Mutating a nanobody against an ACT domain-containing protein from Spirosoma

The target, a Spirosoma ACT domain-containing protein or one domain of it, has this sequence: MNVNTNAIDWYQVSYAITGFDRPSFVRDIAEVIPQDDTCQLTQLCFEADGVRASGWLTVRVQQKQGFITIDNRLRAVRGIVSVKADQSQFANS

The starting binder is a nanobody of 126 residues: QVQLQESGGGLVQAGGSLRLSCAASGRTDSILYMGWYRQAPGKEREFVATIYSSGATAYADSVKGRFTISRDNAKNTVYLQMNSLKPEDTAVYYCAAVVFEVSGGRRRRVRLYDYWGQGTQVTVSS

Predicted complex (target, then binder):
């Protein structure tokens, strides 16, 4: 990695999520997202009432394969009902 | 809502070891994960290691096998054990925490915020 890292396109996706709420539901969702050189959780906004939860989160990845891994991890969180990626948001045009 | 205080930096010869500490105070029950980043002169801040509240960890490739991140929940403190240090590890090391912020009553809203420590200098001489 060099000082030209801002010339590398990061891919961004938002995931819309619904599920059954529980004390750690939103925390478990956030924790499946890697936080390292290759992936960053950049935003998260959820509403939850102890029964249902819904919201979205946004990640940046250096490689498109990261989206598949994240999708699989999200779907494995206990209580998940739906996970929908908004792939139009990671296209810069 | 969260304050982070690093300690443990210093001067060490190549091949040596240091242990950094990051003590968290405030709303520490809201911390999702904590980690270490570093910034060498003239370079961008780079990821070093993360520890999640679950205990899972992640490392930058450049430090795998040499650095170990750990947590003492009783002290709300995260450590970075740095072994086999190289001159290339010379940098200011920053502790960071990613925190859930919750607002609203019955129907709560959850968002993320980042908090950073002030940094501690690590200098590895050849």
């Amino acid at each position: 990695m060099n000082v030209n890292t801002n010339a590398i396109d990061w891919y961004q996706v938002s995931y819309a999520i619904t599920g059954f709420d529980r004390p750690s539901f939103v925390r478990d969702i956030a924790e499946v997202i890697p936080q390292d050189d290759t992936c960053q959780l950049t935003q998260l906004c959820f509403e939850a009432d102890g029964v249902r939860a819904s919201g979205w989160l946004t990640v940046r990845v250096q490689q498109k394969q990261g989206f598949i891994t994240i999708d699989n991890r999200l779907r494995a969180v206990r209580g998940i009902v739906s996970v929908k990626a908004d792939q139009s948001q990671f296209a810069n045009s | 809502q969260v304050q982070l205080q690093e300690s443990g930096g210093g001067l060490v010869q190549a091949g040596g070891s240091l242990r950094l500490s990051c003590a968290a105070s405030g709303r520490t029950d809201s911390i999702l994960y904590m980690g270490w980043y570093r910034q060498a002169p003239g370079k961008e801040r780079e990821f070093v290691a993360t520890i999640y509240s679950s205990g899972a960890t992640a490392y930058a490739d450049s430090v795998k096998g040499r650095f170990t991140i750990s947590r003492d929940n009783a002290k709300n403190t995260v450590y970075l054990q740095m072994n086999s240090l190289k001159p290339e590890d010379t940098a200011v090391y920053y502790c960071a925490a990613v925190v859930f912020e919750v607002s609203g009553g019955r129907r709560r809203r959850v968002r993320l915020y980042d908090y950073w420590g002030q940094g501690t200098q690590v200098t590895v001489s050849s």

Residues are numbered sequentially along each chain, not by an antibody scheme. The site on the target comprises a helix bearing Val26, Arg27, Ala30 and Glu31, a loop from Ile33 to Asp37, and strand residues from Leu41 to Ala48, with Asp21 and Asp49 nearby. The binder's CDR1 and CDR2 meet the helix and loop, framework residues also reach the loop, and CDR3 runs along the strand and touches the helix. All structures and outcomes here are computed predictions, with no measurements behind them. Each design adds one mutation to the current lead, the best sequence so far.

The first design changes Ser30 to Trp in CDR1. With this mutation present, the binder's hold on the target is predicted to stay about the same. Serine only grazes the target's Arg27, and the much larger indole does no more, so the added surface seems to find little to cover. The starting sequence remains the current lead.

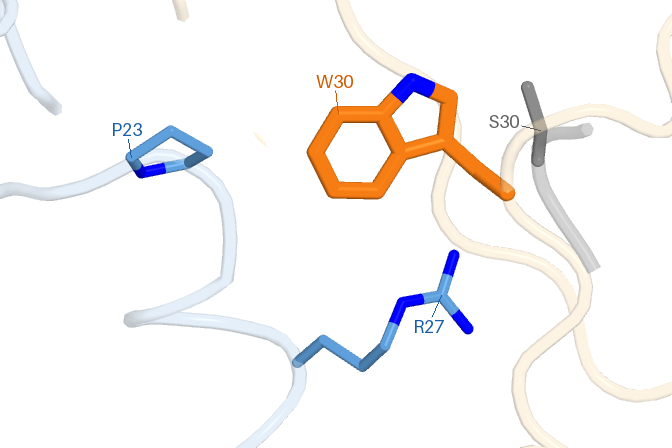
Ser30 to Trp near the target's Pro23 and Arg27, with the old side chain gray, the new one orange and target residues blue. Here and below, any dashes link polar atoms that lie close in one sampled model; the text counts only contacts that most of the models share.

The predicted affinity conferred by Val110 to Tyr, in CDR3, exceeds that of the current lead. Valine rests against the target's Val26 and makes a backbone-to-backbone hydrogen bond with its Phe46. Tyrosine keeps both contacts and also packs against Phe46, probably covering more of the hydrophobic surface between helix and strand. Tyr110 is carried forward.

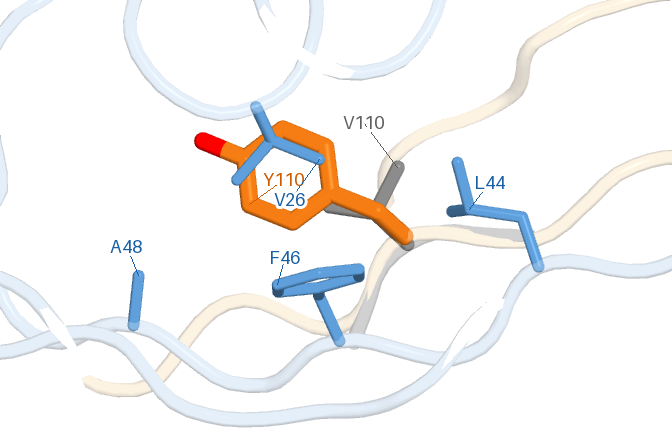
Val110 to Tyr, with the target's Val26, Leu44, Phe46 and Ala48.

Tyr33 to Leu in the binder's CDR1 leaves modelled binding much as it is. In the current lead, this tyrosine lies against the target's Gln35 and hydrogen-bonds to the backbone of its Leu41. Leucine keeps the packing alone. The bond may be worth little, or new packing by the binder's Leu32 and Phe47 may compensate. Tyr33 stays.

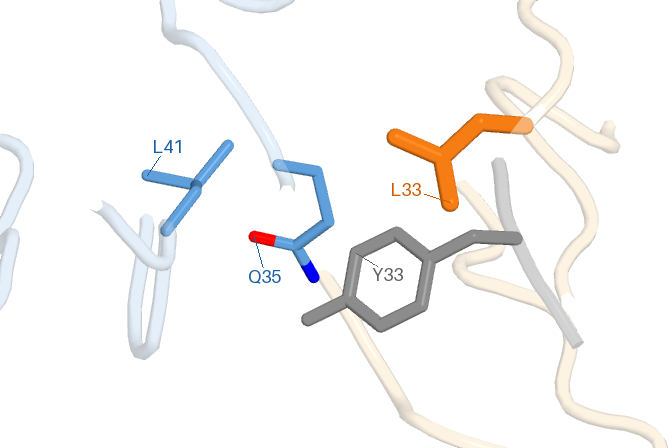
Tyr33 to Leu beside the target's Gln35 and Leu41.

In silico, Tyr110 to Asn should lower affinity sharply. No reliable bound arrangement emerges, so the new contacts cannot be described. A small polar amide is presumably a poor substitute for either valine or tyrosine against the target's nonpolar Val26 and Phe46, even though it has the same backbone groups to offer. The current lead keeps Tyr110.

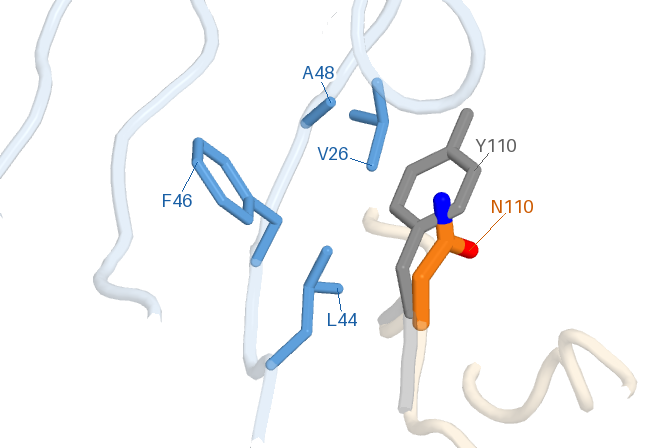
Tyr110 to Asn, with the target's Val26, Leu44, Phe46 and Ala48.

With Leu112 to Trp in CDR3, the binder's hold is expected to loosen. Leucine fits against the target's Leu41, Gln43 and Leu44. Tryptophan retains both leucines but loses Gln43, and the binder shifts on the target. The indole may be too bulky for this part of the strand, and the mutation is dropped.

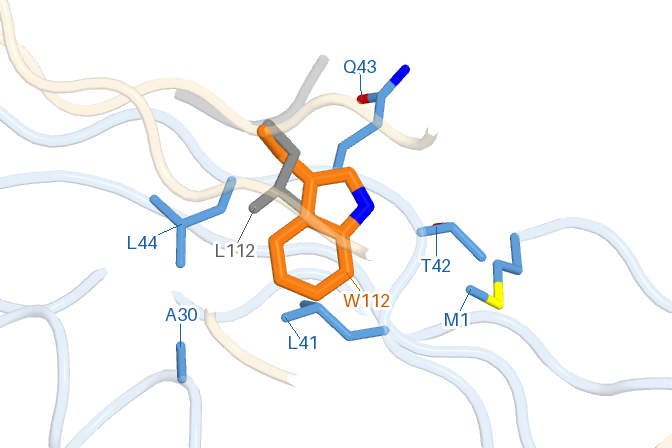
Leu112 to Trp among target residues including Leu41, Gln43 and Leu44.

The computed affinity of Arg108 to Tyr, also in CDR3, trails that of the current lead. Arginine forms a salt bridge with the target's Asp21 and pairs its backbone with that of Ala48. Tyrosine preserves the pairing, hydrogen-bonds to the target's Asp21 and Gly50 backbone, and lies against its Ala48 and Asp49. These neutral contacts apparently fail to repay the lost charge pair, and Arg108 stays.

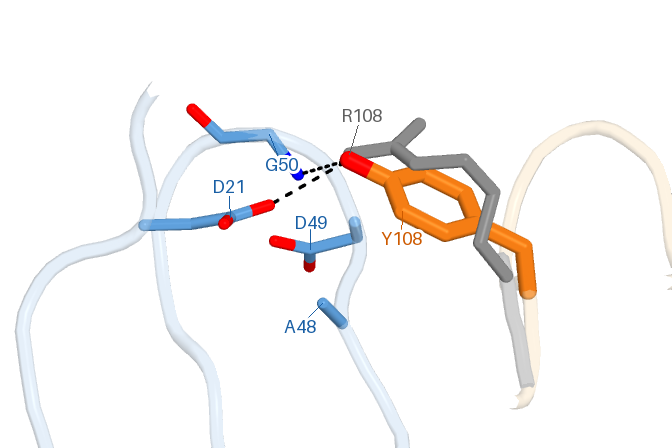
Arg108 to Tyr, with the target's Asp21, Ala48, Asp49 and Gly50.

Phe100 to Glu in the binder's CDR3 is predicted to leave binding roughly unchanged. The ring covers the target's Val26, Arg27 and Leu44, whereas glutamate rests on Arg27 and hydrogen-bonds to its backbone. The binder also moves, bringing its Phe47 against the target loop from Gln35 to Asp37, which may offset the lost hydrophobic contact. Phe100 is retained.

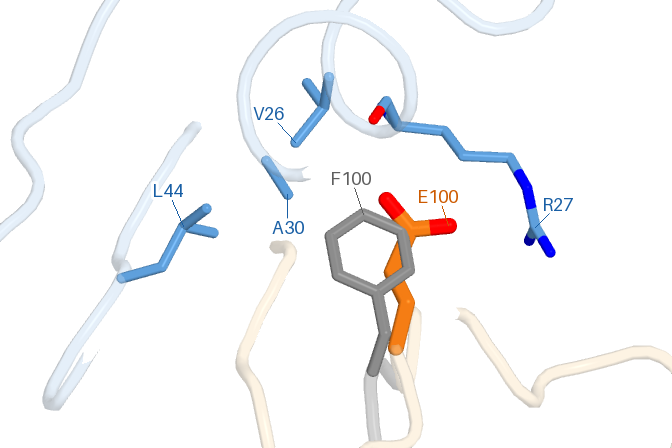
Phe100 to Glu, with the target's Val26, Arg27, Ala30 and Leu44.

By calculation, Arg109 to Ile in CDR3 should not appreciably alter affinity. Arginine both lies along the target's Glu47 and forms a salt bridge with it, while isoleucine supplies only the packing. This charge pair seems to add little, as is common where water competes for surface charges. The current lead stands.

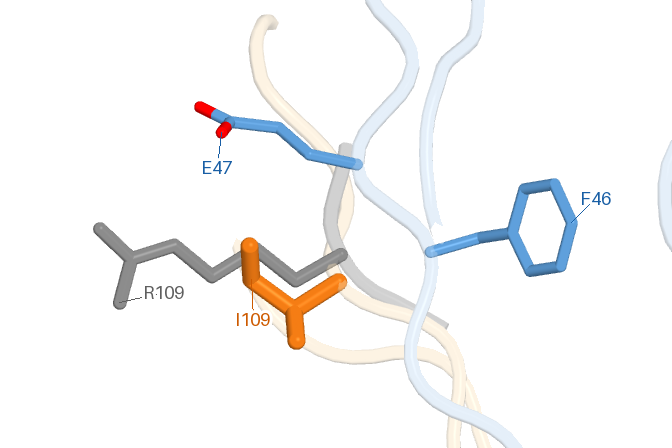
Arg109 to Ile beside the target's Phe46 and Glu47.

When CDR1 carries Leu32 to Asp, the binder's grip is predicted to weaken. Leucine makes only glancing contact with the target's Arg27 and Leu41. Aspartate gains a salt bridge to Arg27 but also presses against the target's negatively charged Glu31, and the binder shifts. Repulsion from one neighbour plausibly outweighs attraction to the other, and Leu32 is kept.

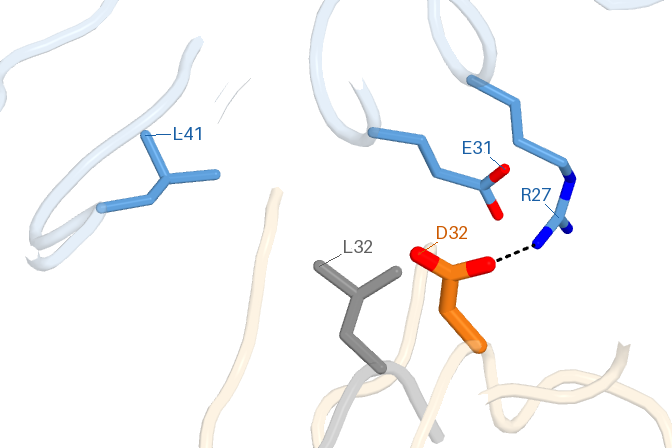
Leu32 to Asp, with the target's Arg27, Glu31 and Leu41.

The modelled affinity conferred by Leu112 to Tyr falls below that of the current lead. Like tryptophan, tyrosine contacts the target's Leu41 and Leu44 but gives up Gln43. The agreement between the two aromatic residues suggests that a large, rigid ring fits poorly here. Leucine stays.

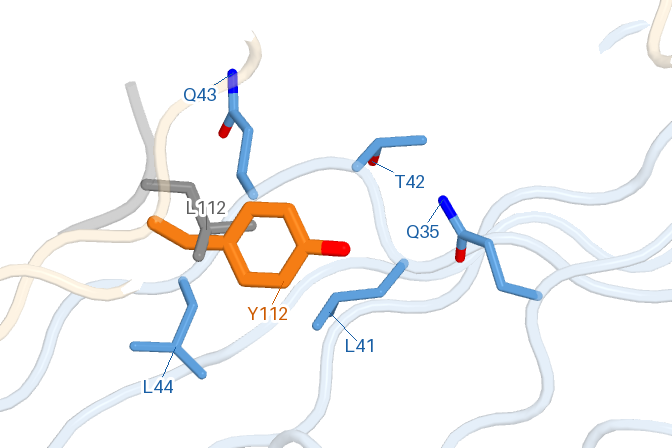
Leu112 to Tyr, with the target's Gln35 and Leu41 through Leu44.

Arg106 to Tyr in the binder's CDR3 leaves predicted binding about where it is. Arginine just brushes the target's Ala48 and Asp49. Tyrosine settles against Asp49, while the binder's Arg109 loses its packing with the target's Glu47. The position appears peripheral, and the mutation is not adopted.

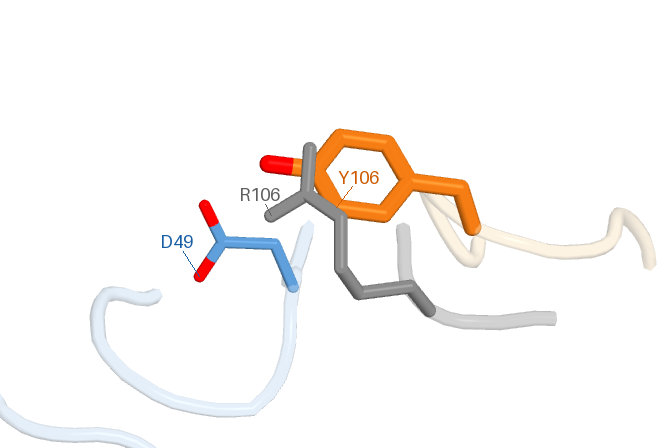
Arg106 to Tyr beside the target's Asp49.

In the model, Tyr52 to His in CDR2 should have little effect on affinity. Tyrosine lies against the target's Gln35 and hydrogen-bonds to the backbone at Gln35 and Asp36. The shorter histidine bonds to the target's Glu31 instead, seemingly an even exchange of loop contacts for a helix contact. The current lead retains Tyr52.

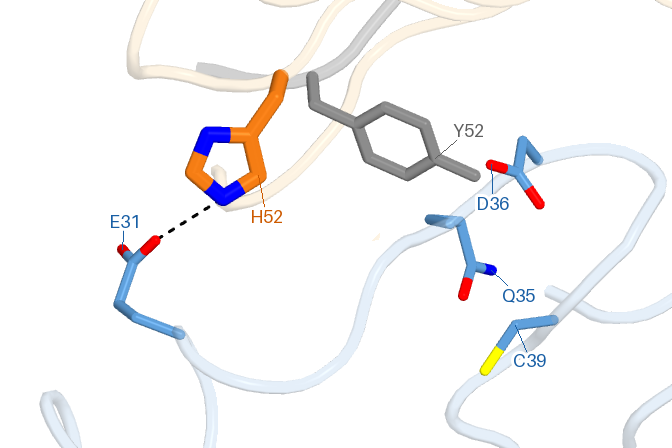
Tyr52 to His, with the target's Glu31, Gln35, Asp36 and Cys39.

With Leu112 to Asp in place, the binder's hold is expected to remain about the same. The binder shifts, and aspartate loses the target's Leu41 but keeps Gln43 and Leu44, adding a hydrogen bond to the Leu44 backbone. Set beside tryptophan and tyrosine, this suggests that compact size, perhaps with the Gln43 contact, matters more here than hydrophobicity. Leu112 remains.

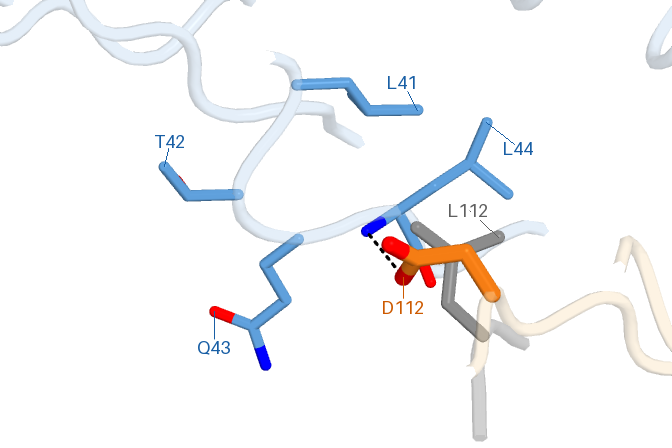
Leu112 to Asp, with the target's Leu41, Thr42, Gln43 and Leu44.

The affinity predicted for Ala58 to Tyr, in CDR2, surpasses that of the current lead. Alanine touches the target's Asp36 and Asp37, whereas tyrosine lies against its Pro34 and Gln35. As the binder repositions, its Leu32 gains packing on the target helix and its Phe47 on Gln35. Aromatic rings stack well on proline, so both that contact and the new seating may contribute. Tyr58 joins Tyr110 in the current lead.

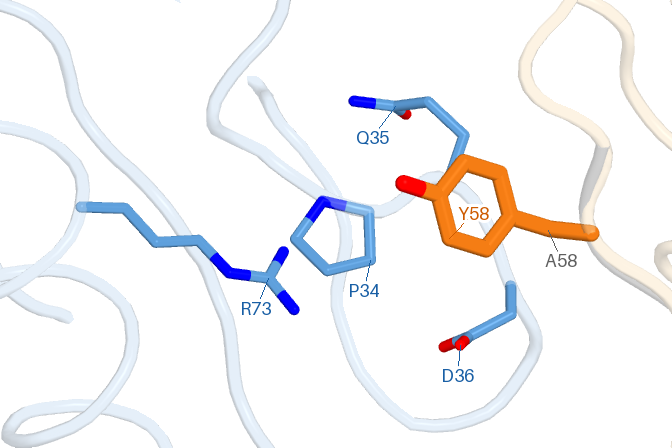
Ala58 to Tyr, with the old binder laid onto the new pose, beside the target's Pro34, Gln35, Asp36 and Arg73.

Arg111 to Ser in the binder's CDR3 leaves computed binding essentially as it is. Arginine rests on the target's Cys45, while serine loses that contact and scarcely reaches the target's Leu44. Side chains alternate in direction along a strand, so this one probably points away from the surface that the binder's Tyr110 and Leu112 cover. Arg111 stays.

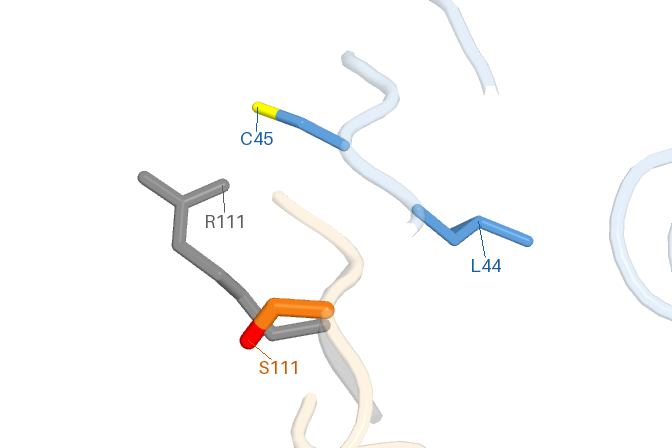
Arg111 to Ser beside the target's Leu44 and Cys45.

In silico, Arg109 to Phe should make little difference to affinity. Phenylalanine keeps the packing against the target's Glu47 and forfeits the salt bridge, just as isoleucine does. Both results suggest that the charge at this position is dispensable, though neither displaces the current lead.

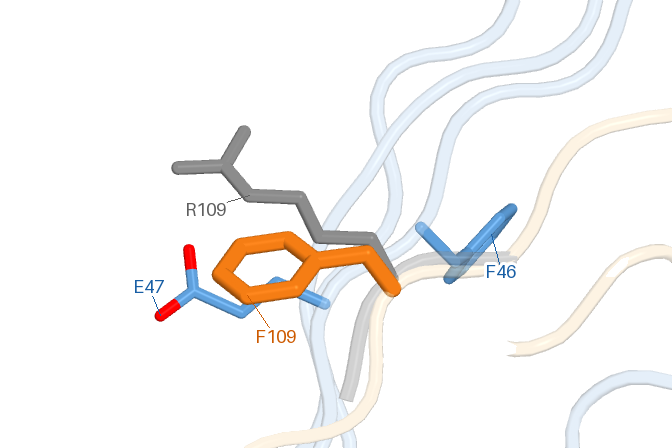
Arg109 to Phe beside the target's Phe46 and Glu47.

Once CDR2 carries Ser54 to Tyr, the binder's hold is predicted to loosen. Serine hydrogen-bonds to the target's Glu31, while tyrosine lies against that residue and bonds to its backbone instead. The binder's Ile31 also loses its backbone hydrogen bond to the target's Arg27, and its Phe100 loses the target's Ala30. The ring seems to disturb the fit along the helix, and serine is kept.

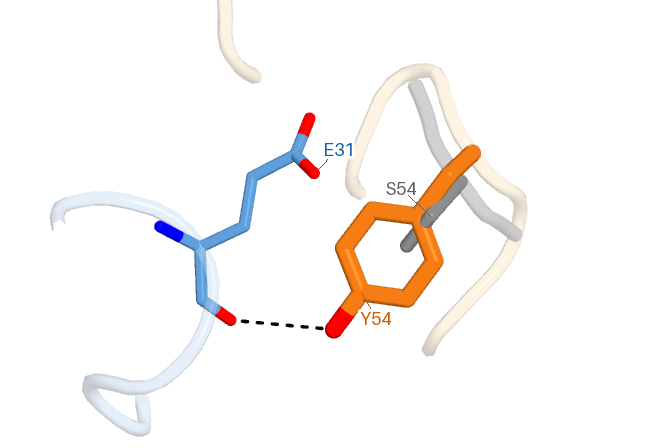
The binder's Ser54 to Tyr beside the target's Glu31.

The expected affinity with Arg107 to Pro, in CDR3, roughly equals that of the current lead. A salt bridge to the target's Glu47 gives way to simple packing on the same residue. The loop evidently tolerates proline's restricted backbone, and again a charge pair with Glu47 seems to count for little. The mutation is not carried forward.

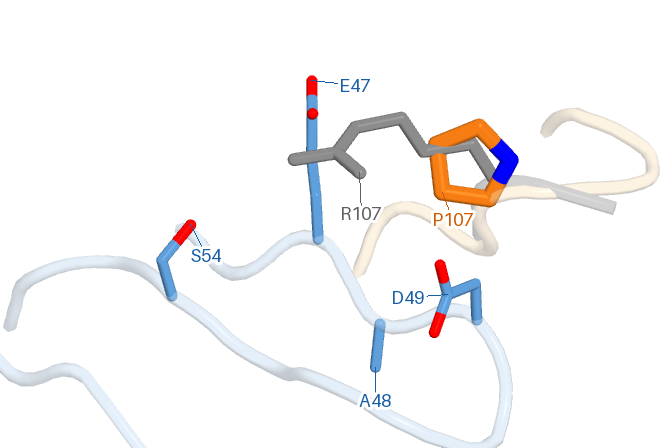
Arg107 to Pro, with target residues Glu47, Ala48, Asp49 and Ser54.

By calculation, Ile31 to Glu in the binder's CDR1 should raise affinity. Both residues hydrogen-bond through their backbone to the target's Arg27, so the contacts do not explain the gain. Longer-range attraction to that arginine, or better solvation of an exposed position, is possible but conjectural. The mutation is kept.

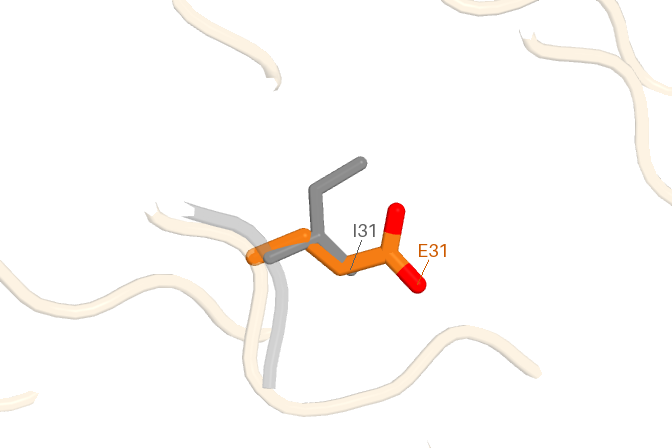
The binder's Ile31 to Glu, with no target residue close enough to be drawn.

The best design overall combines Ile31 to Glu, Ala58 to Tyr and Val110 to Tyr. It is predicted to bind far better than the starting nanobody, and its interface is modelled with confidence. Its sequence is: QVQLQESGGGLVQAGGSLRLSCAASGRTDSELYMGWYRQAPGKEREFVATIYSSGATYYADSVKGRFTISRDNAKNTVYLQMNSLKPEDTAVYYCAAVVFEVSGGRRRRYRLYDYWGQGTQVTVSS

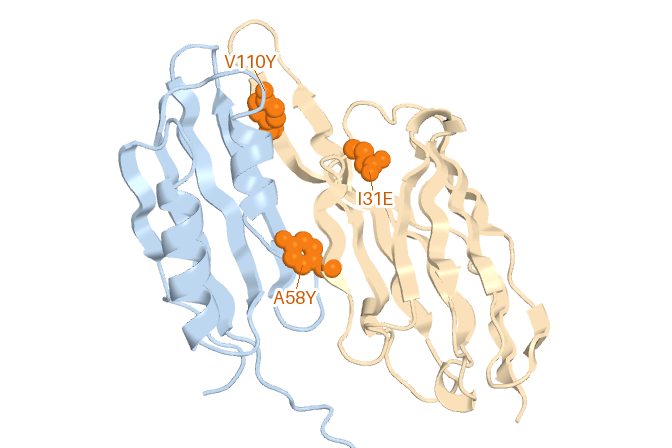
The whole final complex, with the target pale blue, the binder pale orange and side chains that differ from the start as orange spheres.

Against this target, the predictions favor a CDR3 that pairs its backbone with the target's Phe46 and Ala48. Binder position 110 needs nonpolar surface for the target's Val26 and Phe46, with tyrosine ahead of valine and asparagine far behind. Position 108 prefers arginine to tyrosine opposite the target's Asp21, and position 112 suits a compact residue such as leucine or aspartate. Elsewhere they favor tyrosine at 58 against the target's Pro34, a small hydrogen-bonding residue at 54 and, for uncertain reasons, glutamate at 31. Binder positions 30, 33, 52, 100, 106, 107, 109 and 111 each tolerate the single replacements tried.

The predictions argue against a small polar residue at 110, loss of the positive charge at 108, bulky rings at 54 or 112, and an acidic residue at 32, where it sits beside the target's Glu31.